Engineer: The binder covers a surface of helices, strands and a long loop on a PadR family transcriptional regulator from Actinomycetes.

The target sequence is MGVKITVPVARVLAALLAEPDGEHYGLRLMQQTGLASGTLYPVLTRLQHAGWATARWEDLDPVEAGRPARRYYQLTAEGVTSATAVLAELRAGTTVTRSTAASTRARPAW

The starting minibinder is SEEKYREIIRKSFDNFERWAEAHIERNLKKGTPVEEILRKIDKNYEEMLINIYGALYELRQEELAQ

A model of the two together, with the target as the first chain:
Amino acid sequence: MGVKITVPVARVLAALLAEPDGEHYGLRLMQQTGLASGTLYPVLTRLQHAGWATARWEDLDPVEAGRPARRYYQLTAEGVTSATAVLAELRAGTTVTRSTAASTRARPAW
Amino acid sequence: SEEKYREIIRKSFDNFERWAEAHIERNLKKGTPVEEILRKIDKNYEEMLINIYGALYELRQEELAQ
């Protein structure tokens, strides 16, 4: 079950892996990745179809919690393992393969 | 189906309305400036729309994958 790796996908995976056991919601993910909703949600859906992430509505009394319910996304166990491997391979590739031709502004800082 | 789309929207707006009514009532009693009350409503409304977008997008992709 593969996920094509693009820059937006890598950004979303990095944001999710910052808290691999955590629950993430769209507004926060948009802030963390810099992606608009029209780019974020296709990525999240691909991750769900690959079995790397799940989505659910929060079961919340909004009056008691002091905020509306959110739609949460969370990595599966497979997703944590797979995303970690993919990002490690991407970083190794950008250090060896891309840096032989890249300028100094091409950095793996994200 | 259309009914699943309508359900997502309806539940989201109902959830927001319940929060907003309590937020307004509580903060008026506390004397919170109206601008601050409205700012929080605006912020949470924007977040609700983002959640709806995601849920509807996912539902559409599930239907297209069938």

Analyst: Its first helix lies along the target's loop region, while its second crosses the helices and strands. All structures and binding effects here are predictions, so experiments might disagree. Each step is compared with the reference, the best design so far.

Engineer: Does binding survive Y57N intact?

Analyst: No, it is predicted to weaken sharply. Tyr57, on the binder's second helix, rests against the target's Tyr41, Pro42 and Thr45. Asparagine only grazes Tyr41 and Thr45, and binder Glu58 loses its hydrogen bond to target Gln48. A small polar group probably cannot cover this patch as the ring does.

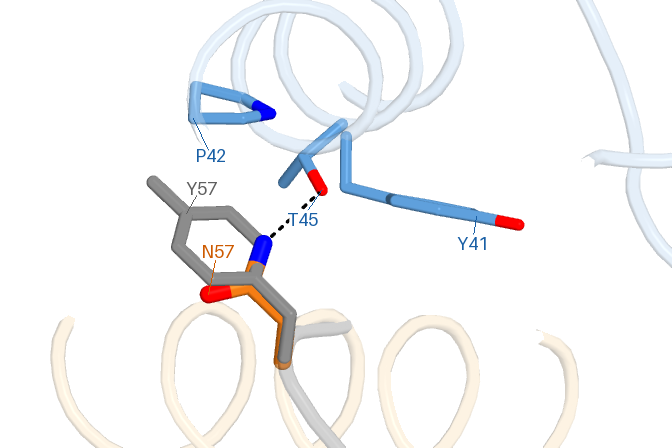
Y57N beside target Tyr41, Pro42 and Thr45, with the old side chain gray, the new one orange and target residues blue. Throughout, dashed lines are the polar contacts of just the one model drawn; a bond that most other predictions lack is treated as absent in the text.

Engineer: What would you expect from I41V?

Analyst: Expect roughly unchanged binding. Neither isoleucine nor valine at this second-helix position keeps in contact with the target, so removing one carbon probably matters little. Ile41 stays.

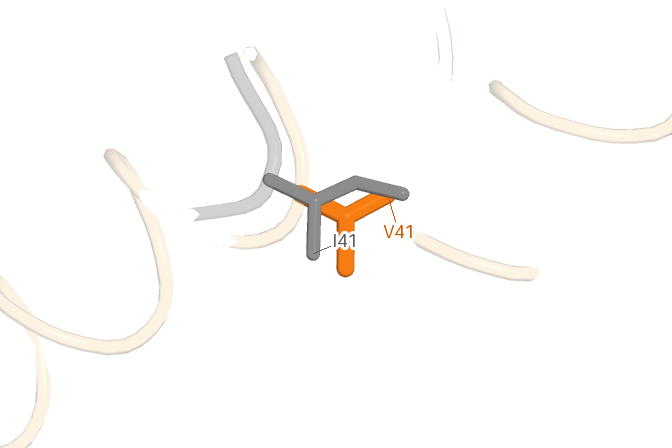
I41V, with no target residue close enough to draw.

Engineer: Would A55Y hurt how this binder sticks?

Analyst: Yes, it's predicted to hurt. Ala55, on the second helix, touches target Trp57, and tyrosine adds Arg71. Contacts shift elsewhere, though: some form along the target's loop, while binder Asn15 loses its hydrogen bond to Ala69. The bulky ring may nudge the binder out of position.

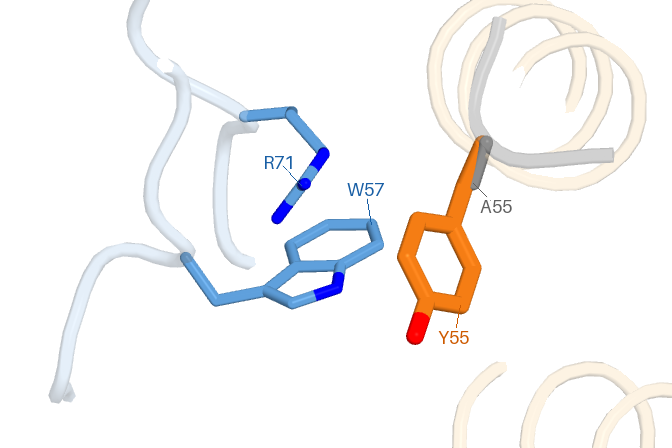
A55Y beside target Trp57 and Arg71.

Engineer: Does Q61L make this a weaker binder?

Analyst: Yes, far weaker in the prediction. Near the end of the second helix, glutamine and leucine both touch target Thr45, so the contacts don't explain the drop. This edge of the interface may prefer a polar group.

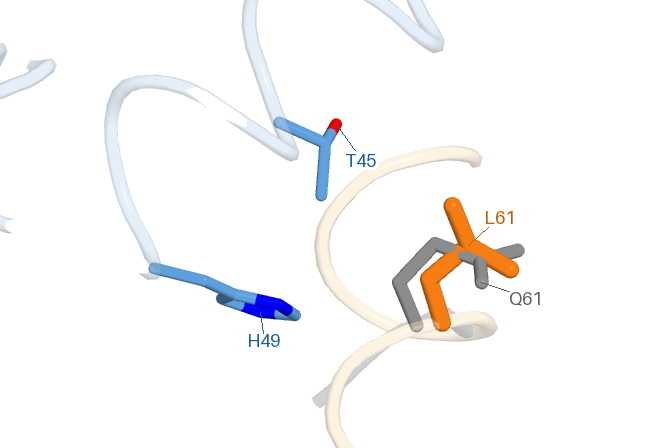
Q61L beside target Thr45 and His49.

Engineer: Rate N44K: helps, hurts, or neutral?

Analyst: Neutral, as modelled. Lysine keeps this second-helix position's contact with target Pro68 but brings positive charge near Arg70. It offers no evident gain, so Asn44 stays.

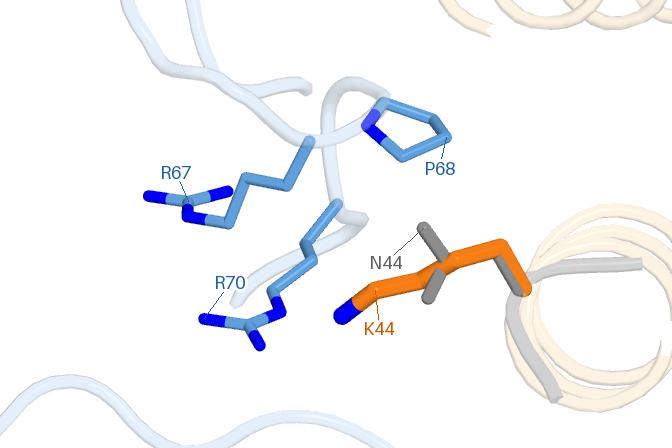
N44K beside target Arg67, Pro68 and Arg70.

Engineer: Does binding come through Y53T intact?

Analyst: No, predicted binding weakens. Tyr53, on the second helix, lies against target Ser37 and Tyr41. Threonine reaches only Tyr41, and binder Ile50 loses touch with that residue. The shorter side chain seems unable to span the patch.

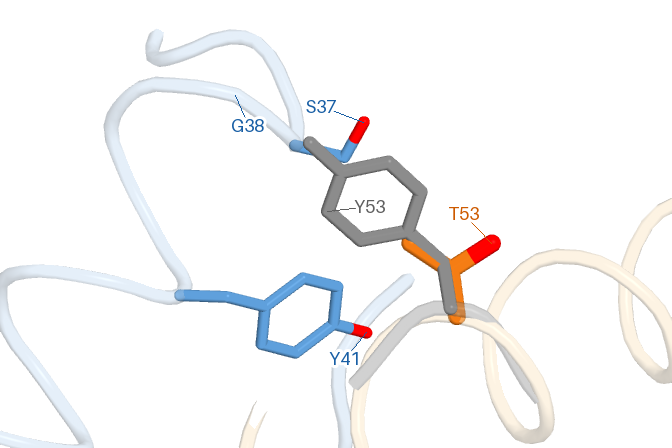
Y53T beside target Ser37, Gly38 and Tyr41.

Engineer: What would you expect if N15Y were applied?

Analyst: Expect much weaker binding. Asn15, on the first helix, nestles among target Pro62, Pro68 and Ala69 and hydrogen-bonds to the Ala69 backbone. With tyrosine, the binder has no reliable predicted placement, so new contacts can't be read. The ring may be too large here.

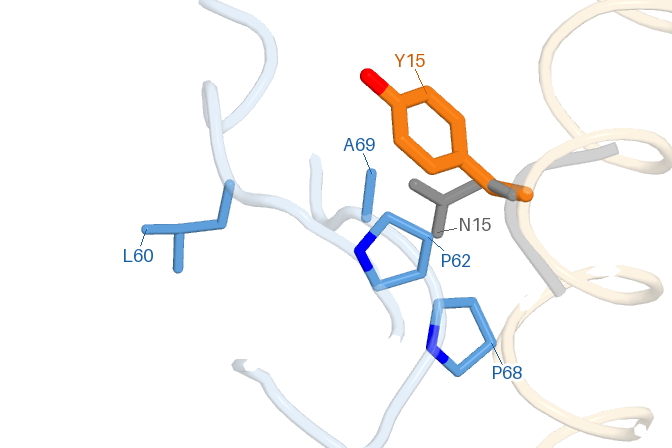
N15Y beside target Leu60, Pro62, Pro68 and Ala69.

Engineer: Would Y53M hurt binding?

Analyst: Yes, the prediction is that it hurts. Methionine only brushes target Ser37 and Tyr41, where tyrosine sits firmly. Since threonine also falls short, the broad aromatic face probably matters more than length alone.

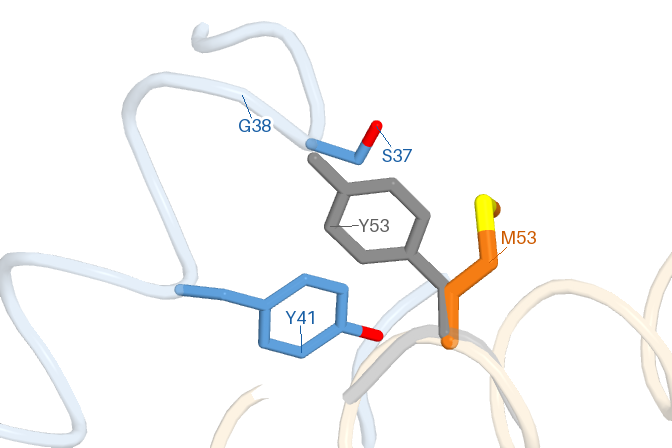
Y53M beside target Ser37, Gly38 and Tyr41.

Engineer: Does A22G leave the binder weaker?

Analyst: Yes, computed binding is weaker. The methyl group of Ala22, on the first helix, meets target Val63, and glycine loses that contact. Glycine also tends to destabilize helices, which may add to the cost.

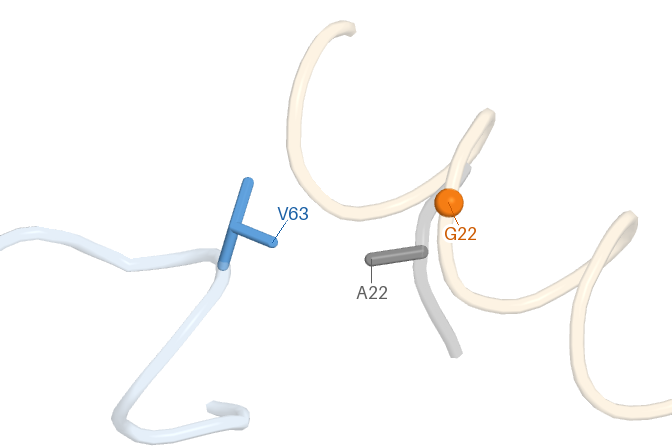
A22G beside target Val63.

Engineer: How do you rate I50M?

Analyst: It is predicted to help, and this design becomes the reference. Ile50, on the second helix, touches target Gly26, Leu27, Met30 and Tyr41. Methionine keeps Leu27, Met30 and the hydrogen bond from its own backbone to Tyr41. Elsewhere, binder Arg26 reaches target Val63, while binder Glu58 loses its bond to Gln48. Flexibility may suit this hydrophobic patch, but the contacts don't clearly explain the gain.

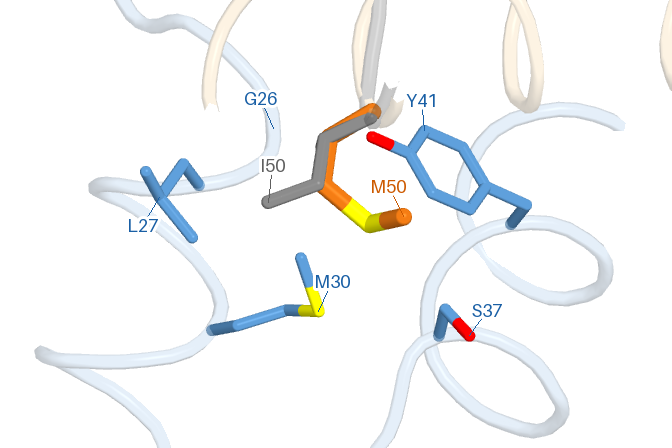
I50M beside target Gly26, Leu27, Met30, Ser37 and Tyr41.

Engineer: Does binding survive N15W?

Analyst: No, the model shows a large loss. Tryptophan touches target Pro62, Arg67 and Pro68 but gives up asparagine's hydrogen bond to Ala69. Binder Trp19 also loses Arg67, Pro68 and its bond to the Gly66 backbone. Together with the tyrosine result, this suggests that large rings disrupt the fit against the loop.

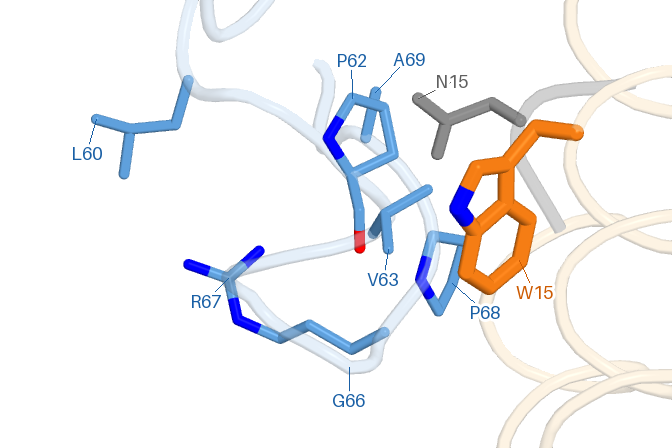
N15W beside target Pro62, Gly66, Arg67, Pro68 and Ala69.

Engineer: What should I expect from N51D?

Analyst: Expect stronger binding, probably, so this becomes the reference. At this second-helix position, both side chains touch target Trp57, Arg70 and Arg71 and hydrogen-bond to the Arg71 backbone. Aspartate keeps the shape and adds negative charge near two arginines, a plausible benefit even though no new salt bridge appears. Binder Glu58 also regains its bond to Gln48.

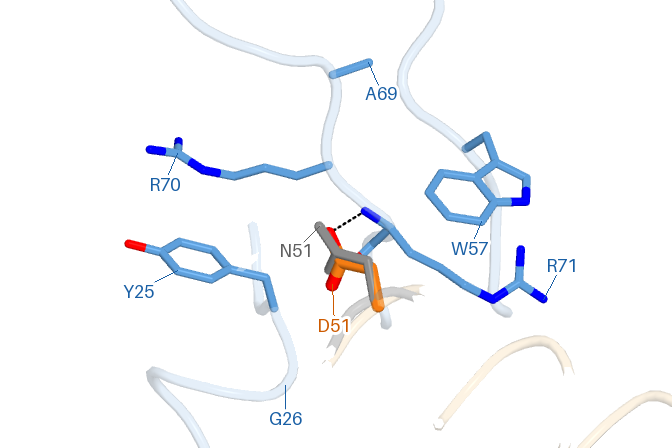
N51D beside target Trp57, Arg70 and Arg71.

Engineer: Would N44Y hurt the binder's hold?

Analyst: No, it is predicted to help, and it joins the reference. Asparagine touches only Pro68 in the target's loop, whereas tyrosine also covers Arg67. Binder Glu47 gains a hydrogen bond to target Tyr25 as well. The ring probably supplies a broad contact surface that neither asparagine nor lysine offers.

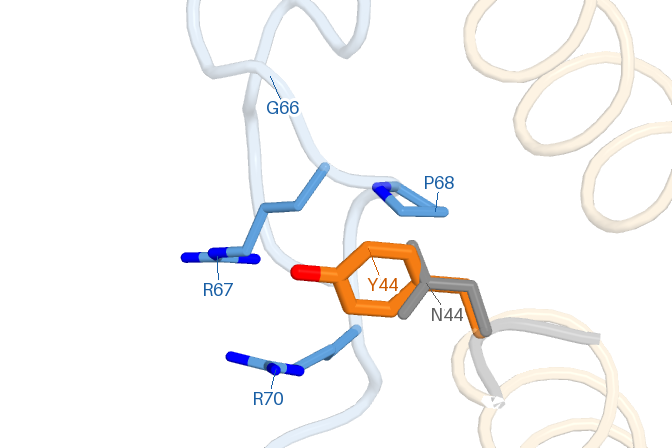
N44Y beside target Gly66, Arg67, Pro68 and Arg70.

Engineer: Does D51Y make it a weaker binder?

Analyst: Yes, much weaker by prediction. Aspartate fits against target Trp57, Arg70 and Arg71, but with tyrosine the model finds no trustworthy arrangement for the complex. Asparagine and aspartate both fit, so bulk is a likely problem, along with the lost charge.

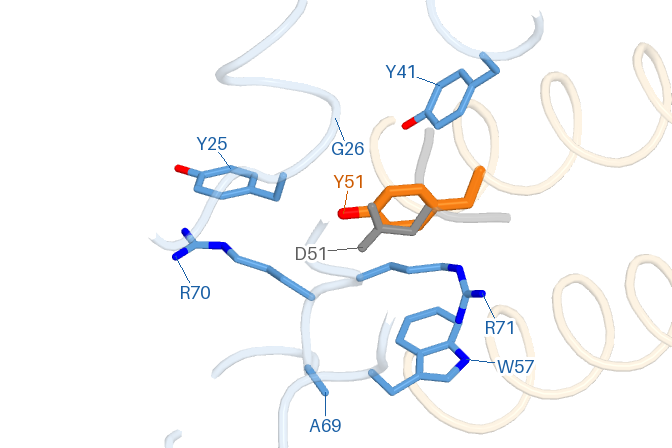
D51Y beside target Trp57, Arg70 and Arg71.

Engineer: Is the reversal M50I helpful, harmful or neutral?

Analyst: Neutral in the prediction. Isoleucine recovers contacts with target Gly26 and Tyr41, while binder Glu47 loses its bond to Tyr25 and binder Asp51 loses touch with Arg70. Met50 stays, but its earlier advantage seems to depend on the surrounding residues.

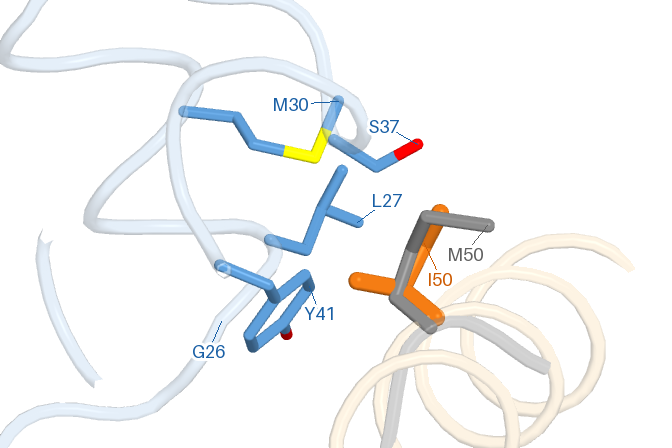
M50I beside target Gly26, Leu27, Met30 and Tyr41.

Engineer: Does binding stay intact with E47D?

Analyst: Yes, predicted binding is about the same. Glu47, on the second helix, touches target Tyr25 and Leu27, hydrogen-bonds to Tyr25 and forms a salt bridge with Arg70. The shorter aspartate keeps only Arg70. In possible compensation, binder Asp51 also pairs with Arg70, and binder Met50 gains contacts with Ser37 and Tyr41. Glu47 stays.

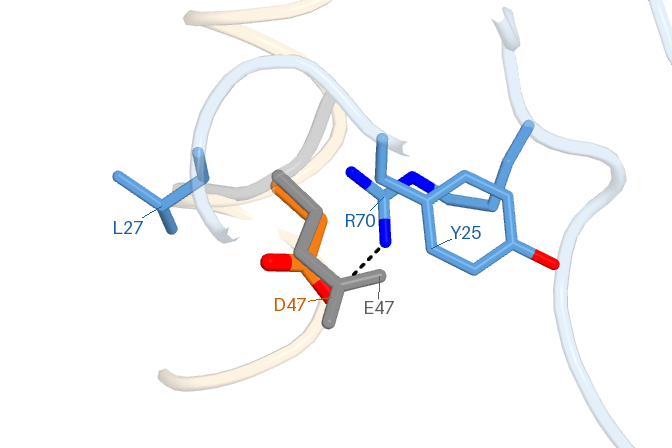
E47D beside target Tyr25, Leu27 and Arg70.

Engineer: And what would you expect from E47K?

Analyst: Expect little change in binding. Lysine loses the contacts with target Tyr25 and Leu27 and replaces the salt bridge with a like charge near Arg70. Again binder Asp51 pairs with Arg70 and Met50 gains contacts, which may explain why even a charge reversal is tolerated. The reference keeps Glu47.

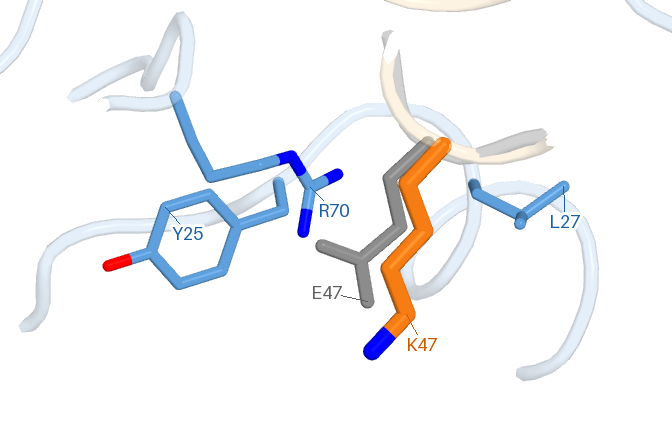
E47K beside target Tyr25, Leu27 and Arg70.

Engineer: Which design is best overall?

Analyst: The one carrying I50M, N51D and N44Y. It is predicted to bind far better than the start, with a confidently modelled interface.

Its sequence is SEEKYREIIRKSFDNFERWAEAHIERNLKKGTPVEEILRKIDKYYEEMLMDIYGALYELRQEELAQ

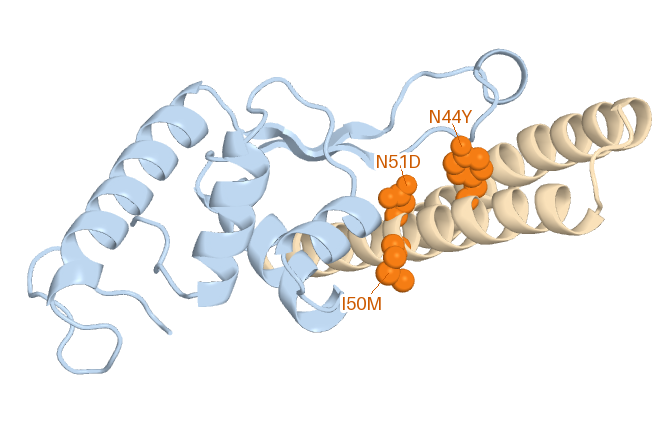
The whole final complex, with the target pale blue, the binder pale orange and side chains that differ from the start as orange spheres.

Engineer: What does this target want from a binder?

Analyst: Along the target's loop, the predictions favor a compact hydrogen-bonding Asn15, alanine at binder position 22 against Val63, and an aromatic Tyr44 over Arg67 and Pro68. Binder Arg18 and Trp19 also engage this region, though neither is varied here.

Against the target's helices, they favor binder Tyr53 and Tyr57 around Tyr41, methionine or isoleucine at position 50 by Leu27 and Met30, and a polar Gln61 by Thr45. Near target Trp57, Arg70 and Arg71, they favor a small acidic Asp51 and a small Ala55. Binder Glu58, also unvaried, pairs with Arg71, while position 47 tolerates either charge.

The predictions argue against large rings at binder positions 15, 51 and 55, removing the rings at 53 and 57, glycine at 22 and leucine at 61.